Q: What surface is the binder meant to cover?

A: A patch of helices and neighbouring loops on an anti-sigma factor antagonist from Leptospira. The binder is a nanobody. All structures and binding outcomes here are computed, not measured.

Q: The target sequence is: MLIRSEIRENHIVLTVLEDILMDNSRDFHSEFEESMKTGNPEIISFFLGKVKFIDSSGIGIIIKVRNQVREKNGIVNIFGLNKSLNSVFRLSGLDKIVNLYTSEEFLSKYPIFQEFVDQNSK

The starting nanobody is: QVQLVESGGGVVQPGRSLRLSCAASGFSVRDNAIGWYRQAPGKQRELVASISTILGLINYADSVKGRFTISRDNSKNTMYLQMNSLKPEDTAVYYCATVLTGRGYLPVYWGQGTQVTVSS

Structure prediction before any mutation:
């Protein structure tokens, strides 16, 4: 299991449990699609607090997922990146096509996930 | 071996210009995402400007738009940051950085930094 989901109203938070690499990118995408079958969410937020590394296949899957969500007029957020991954996302320009938040910024915009953030900020 | 070497920092008066250079070795500035970060005293390191190969975009922090220009010279494997109309709030250590594609995971490589001080 690569993705654990929590949904509240029209907003799903997808906790990514492993690094996103070539070896698991197809399985990651399949689990994402399965998560989208429930609740018809309009806001999709990936929590990457457990992710240490990503490769070019992982970047490609994030772009593919973002495009799929945008086709349905959804919003893609990413939060909880460590400093190294934050730099990867910003240098690569991914911050221009998805919303990047610290956990504090995420909670400020989506207070319904207060308990999630409290449990996962450790 | 990947190396990034910044140069061109210094002390200047407000309103003046500086050009920073970042000489790269061990990778091509044409083929990889490259950029400039800065860190002011007591602040977190922030992205100033980048050239993204993934999206084909050149990006600037809002605080430097219209004043700073990032560029590269592929024949010299060198990245530049032209900094015009410098303000005291631009005072920081400036770092060049790259994310290399074609390596397993995507590491970020940093230069050692060059100090820019804007004071009257």
């Amino acid at each position: 299991m690569l993705i654990r989901s929590e949904i509240r109203e029209n907003h799903i938070v997808l906790t990514v449990l492993e690094d996103i690499l070539m070896d698991n990118s197809r399985d990651f995408h399949s689990e994402f699609e399965e998560s989208m079958k429930t609740g018809n969410p309009e806001i999709i937020s990936f929590f990457l607090g457990k992710v240490k590394f990503i490769d070019s296949s992982g970047i490609g899957i994030i772009i593919k997922v973002r495009n799929q969500v945008r086709e349905k007029n959804g919003i893609v957020n990413i939060f909880g990146l460590n400093k190294s991954l934050n730099s990867v996302f910003r240098l690569s320009g991914l911050d221009k096509i998805v919303n990047l938040y610290t956990s504090e910024e995420f909670l400020s915009k989506y207070p319904i996930f207060q308990e999630f953030v409290d449990q996962n900020s450790k | 071996q990947v190396q990034l070497v910044e140069s061109g920092g210094g002390v200047v008066q407000p309103g003046r210009s500086l050009r920073l250079s970042c000489a790269a070795s061990g990778f091509s500035v044409r083929d990889n995402a490259i950029g400039w970060y800065r860190q002011a005293p007591g602040k977190q390191r922030e992205l100033v400007a980048s050239i993204s190969t993934i999206l084909g975009l050149i990006n600037y922090a809002d605080s430097v738009k219209g004043r700073f220009t990032i560029s590269r010279d592929n024949s010299k494997n060198t990245m530049y940051l032209q900094m015009n109309s410098l303000k005291p709030e631009d005072t920081a250590v400036y770092y060049c950085a790259t994310v290399l594609t074609g390596r397993g995971y995507l590491p970020v490589y940093w230069g050692q930094g060059t100090q820019v001080t804007v004071s009257s």

Numbering runs sequentially along each chain, with no antibody scheme. Each step modifies the baseline, the best design so far. Is predicted binding better after I51M/S52K/I54V/Y105N, in CDR2 and CDR3?

A: The starting nanobody has no reliable placement on the target, so its contacts are unknown. Predicted binding is worse. The variant is also unplaced, and no single substitution can be blamed.

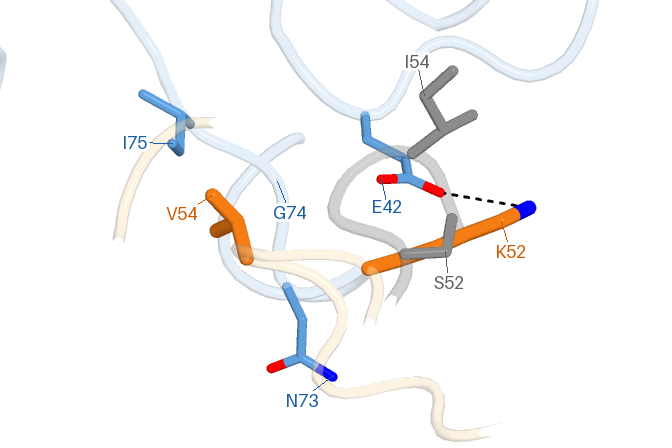
S52K and I54V near target Glu42, Asn73, Gly74 and Ile75, with the old binder overlaid on the new pose, old side chains gray, new ones orange and target residues blue. The close-ups each come from a single predicted structure, whose polar contacts are dashed; some don't hold up in repeat predictions, and the text doesn't count them.

Q: So if I introduce A33F/G35Y/I54T/Y105I, across all three CDRs, does binding go down?

A: Yes, it is predicted to drop. Two small CDR1 residues become aromatic, but without a trustworthy pose, contacts cannot explain the result.

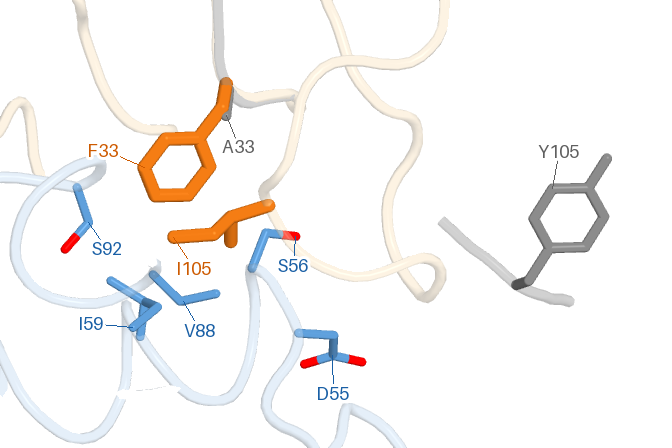
Y105I and A33F near target Asp55, Ser56, Ile59, Val88 and Ser92, with the old binder overlaid on the new pose.

Q: Does S52G, in CDR2, hurt or help?

A: It hurts modelled binding. Glycine removes the serine side chain and loosens the backbone, though the placement stays too uncertain to say whether either matters.

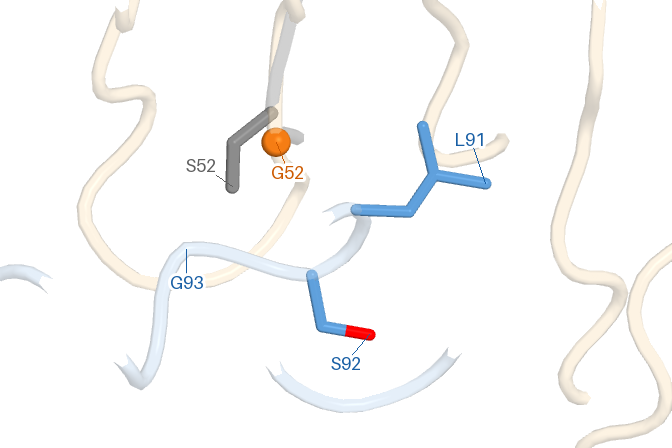
S52G beside target Leu91, Ser92 and Gly93.

Q: What happens to affinity with S52K alone?

A: Predicted affinity falls. A long, positive side chain replaces a small polar one, again with no dependable pose to interpret.

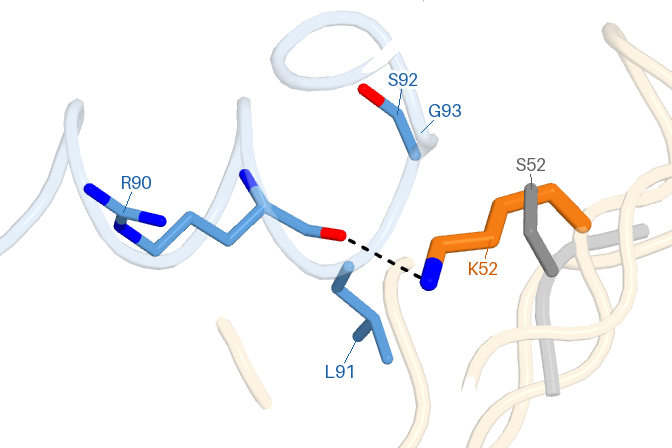
S52K beside target Arg90, Leu91, Ser92 and Gly93.

Q: Is S50V, at the start of CDR2, expected to increase affinity?

A: No, a decrease is expected. The binder remains unplaced with the hydrophobic valine, and the starting design is still the baseline.

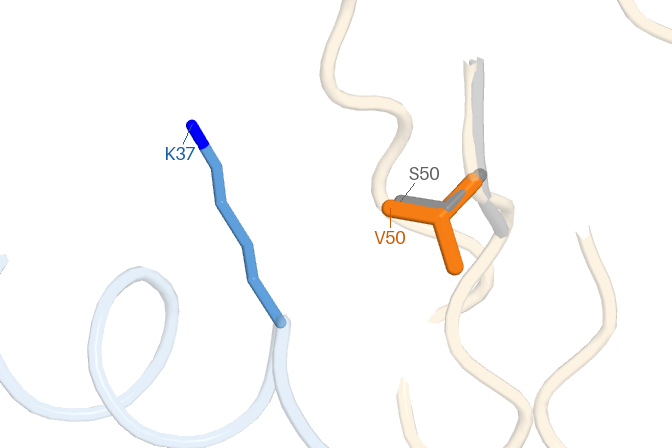
S50V near target Lys37, with the old binder overlaid on the new pose.

Q: In which direction does Y105P, in CDR3, push binding?

A: Upward, in the prediction, and this becomes the baseline. A credible pose appears, with binder Pro105 against target Phe53. Proline restricts the backbone and offers a compact nonpolar surface, which may suit that aromatic ring better than the bulky tyrosine does.

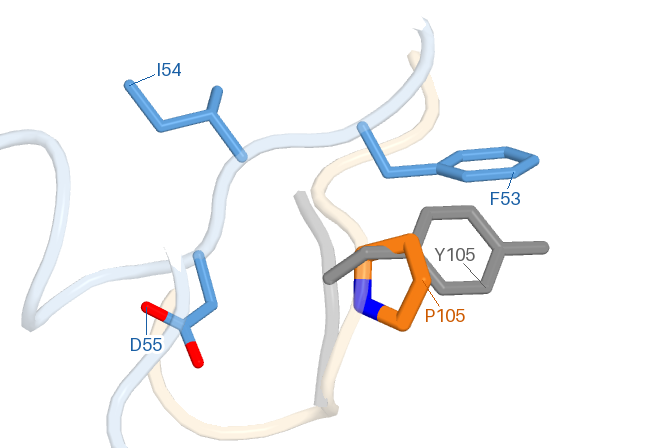
Y105P beside target Phe53, Ile54 and Asp55.

Q: Is binding better after S52A?

A: Binder Ser52 rests against target Ser92 and hydrogen-bonds to its backbone. With alanine, predicted binding is worse, and the pose becomes uncertain. This baseline may depend on the hydroxyl to hold CDR2 in place.

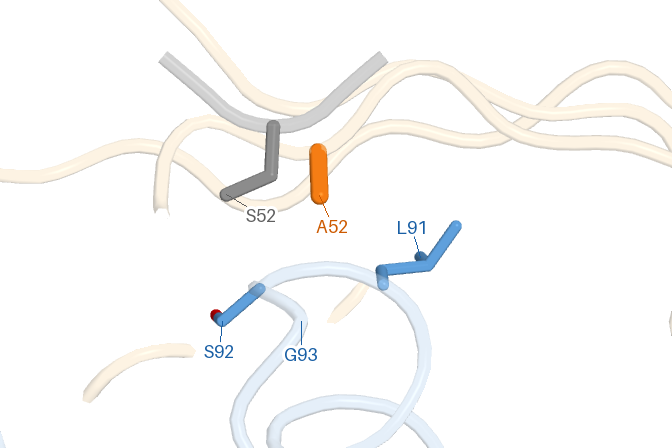
S52A beside target Leu91, Ser92 and Gly93.

Q: If I introduce S28T/L55E/T101S/P105Y, does binding go down?

A: In the binder, CDR1's Ser28 has no lasting contact, while CDR2's Leu55 lies against target Ile63, Gly93, Leu94 and Ile97. In CDR3, Thr101 grazes target Ser56 and Pro105 meets target Phe53. Yes, computed binding drops, and the placement is no longer reliable. Putting a charge in a hydrophobic patch and restoring the tyrosine are both plausible causes, but this step cannot separate them.

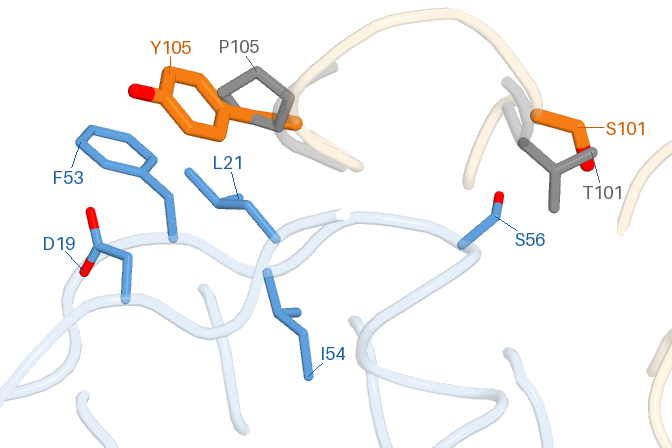
P105Y and T101S near target Asp19, Leu21, Phe53, Ile54 and Ser56.

Q: Tell me whether I54V hurts or helps.

A: Binder Ile54, in CDR2, leans on target Ile59. The substitution is predicted to hurt, leaving no convincing pose. Valine is one carbon smaller and may not reach the target helix as well.

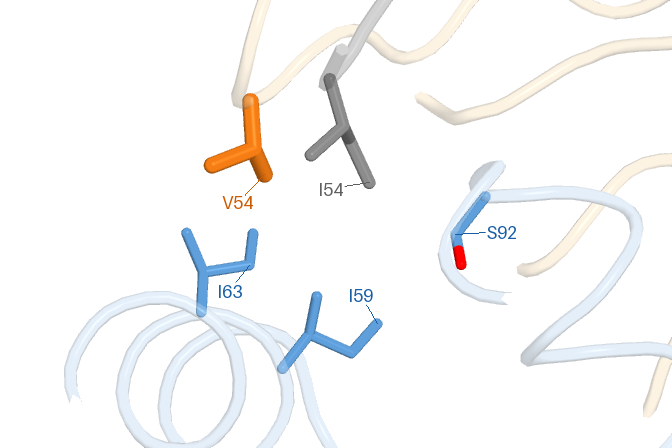
I54V beside target Ile59, Ile63 and Ser92.

Q: What happens to affinity with L55I?

A: Binder Leu55 sits among target Ile63, Gly93, Leu94 and Ile97. Predicted affinity holds roughly steady, and the baseline keeps leucine. Isoleucine retains only the Gly93 contact, so contacts alone don't explain the tie. Similar size and hydrophobicity may be enough.

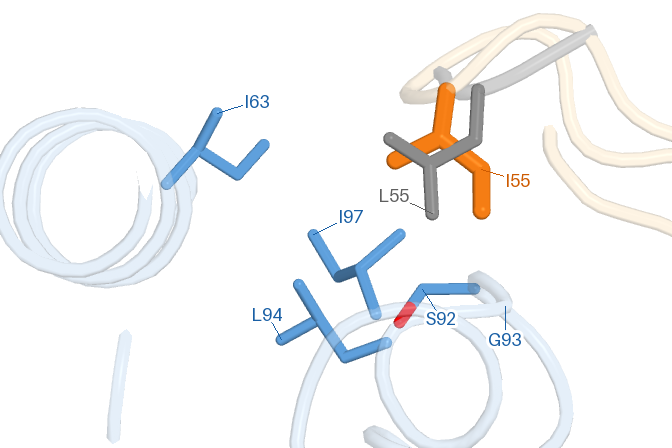
L55I beside target Ile63, Ser92, Gly93, Leu94 and Ile97.

Q: Is L55S, replacing that same leucine, expected to increase affinity?

A: No, it is expected to lower it, and the binder loses its defined placement. Serine is probably too small and polar to cover this nonpolar patch.

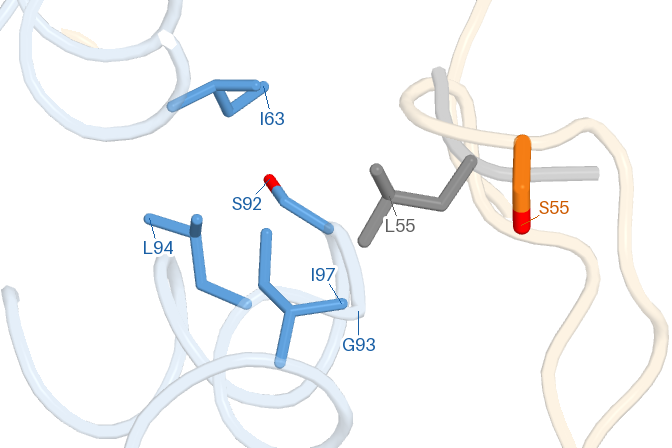
L55S beside target Ile63, Ser92, Gly93, Leu94 and Ile97.

Q: Which way does P107Q push binding?

A: Binder Pro107, in CDR3, has no consistent contact with the target. Predicted binding moves sharply upward, and P107Q joins Y105P in the baseline. The glutamine only brushes target Val88, while binder Ala33 gains contact with target Leu91. So light a touch hardly explains so large a gain. Removing proline may let CDR3 settle into a better shape.

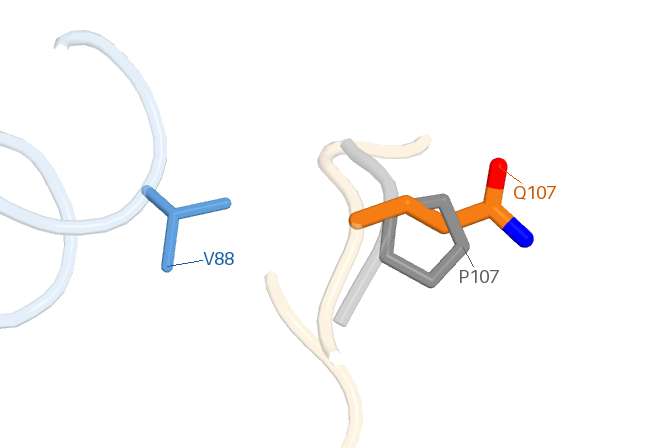
P107Q beside target Val88.

Q: On this baseline, is binding better after S52A?

A: Binder Ser52 still touches target Ser92 and hydrogen-bonds to its backbone. Predicted binding is about unchanged, so serine stays. Alanine loses the bond but keeps the packing. The same substitution is harmful before P107Q, which suggests that the interface now depends less on that bond.

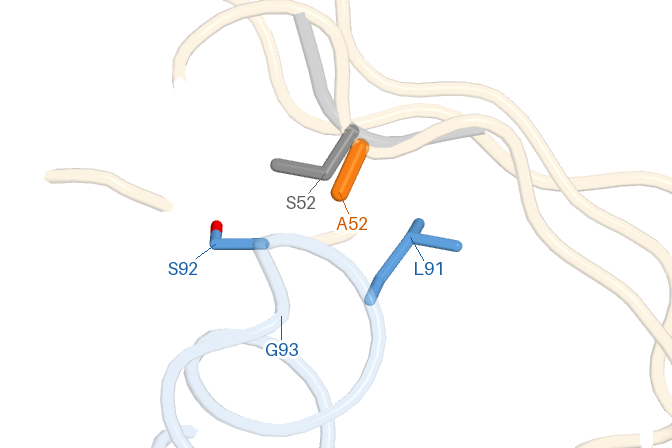
S52A beside target Leu91, Ser92 and Gly93.

Q: So if I introduce S52A/I54F/L57F/P105V, does binding go down?

A: In CDR2, Ser52 has that same bond, Ile54 now only skims target Ile63 and Ser92, and Leu57 touches target Lys96. In CDR3, Pro105 meets target Phe53. No, predicted binding goes up, and all four substitutions enter the baseline.

Binder Ala52 and Val105 keep their predecessors' partners. Phe54 presses on target Ile63, and Phe57 spans target Gly93, Lys96 and Ile97. Elsewhere, binder Val108 gains target Leu91, binder Leu55 loses target Ile97, and framework Tyr37 loses its hydrogen bond to the backbone of target Ser87. The larger rings may fill the interface better, though no substitution can be credited alone.

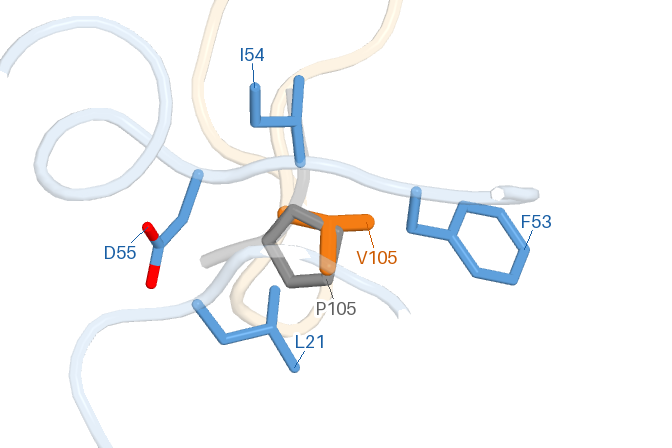
P105V beside target Leu21, Phe53, Ile54 and Asp55.

Q: Does F57Q hurt or help?

A: Binder Phe57 covers target Gly93, Lys96 and Ile97. Replacing it hurts modelled binding, so it stays. Glutamine touches only Lys96. Binder Ala52 also loses target Ser92, and Leu55 loses target Gly93 and Leu94, suggesting that the ring helps seat the rest of CDR2.

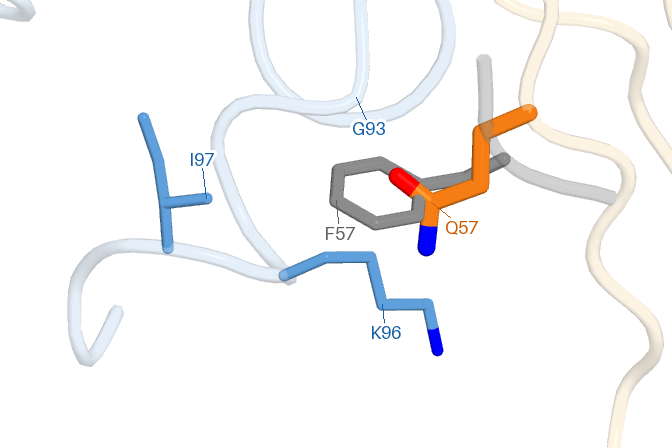
F57Q beside target Gly93, Lys96 and Ile97.

Q: What happens to affinity when L55T is introduced?

A: Binder Leu55 now contacts target Ile63, Gly93 and Leu94. Predicted affinity falls, and the baseline stands. Threonine makes no persistent contact, while binder Ala52 loses target Ser92 and Phe57 loses target Ile97. As with serine, a shorter polar side chain seems unable to anchor the loop.

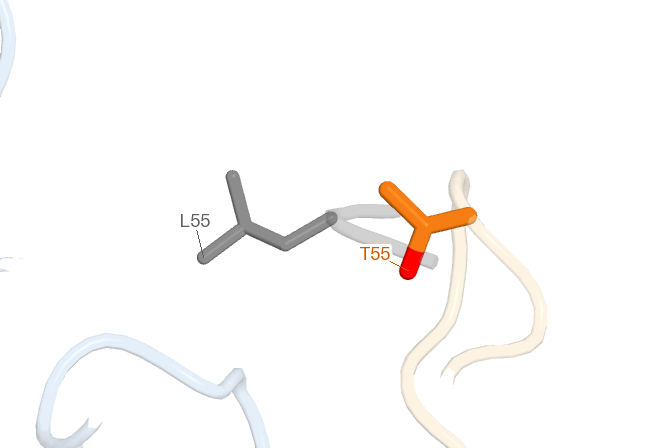
L55T with the old binder overlaid on the new pose and no target residue close enough to draw.

Q: Which design is best overall?

A: The one carrying S52A/I54F/L57F/Y105V/P107Q relative to the start. It is predicted to bind far better than the starting nanobody, with a confidently modelled interface.

Its sequence is: QVQLVESGGGVVQPGRSLRLSCAASGFSVRDNAIGWYRQAPGKQRELVASIATFLGFINYADSVKGRFTISRDNSKNTMYLQMNSLKPEDTAVYYCATVLTGRGVLQVYWGQGTQVTVSS

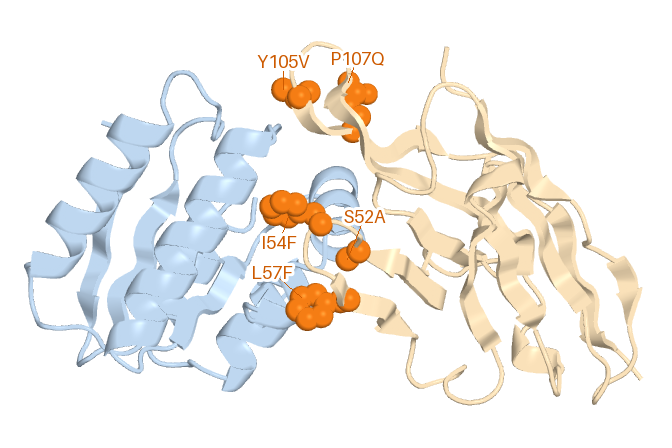
The whole final complex, with the target pale blue, the binder pale orange and side chains that differ from the start as orange spheres.

Q: What does this target want from a binder?

A: The predictions favor mostly hydrophobic packing from CDR2 and CDR3. In CDR2, that means a large nonpolar residue at 54 against target Ile63, leucine or isoleucine at 55 near target Gly93, and phenylalanine at 57 across target Gly93, Lys96 and Ile97. Position 52, facing target Ser92, suits serine, or alanine once Gln107 is present.

In CDR3, they favor a compact nonpolar residue at 105 against target Phe53, and glutamine over proline at 107. Binder Leu106 forms a backbone-to-backbone hydrogen bond with target Ile54 and also touches target Asp55, Ile59 and Val88. Binder Val99 and Val108 cover target Val88 and Leu91. Framework Tyr37 and Leu47 meet target Leu91 and Arg90, respectively, and CDR2's Asn59 meets target Lys96. These unchanged residues appear to support the interface, though no step tests them.

The predictions disfavor polar or charged residues at binder position 55 and glutamine at 57. On the earlier baselines, they also disfavor valine at 50 or 54, glycine or lysine at 52, and tyrosine at 105.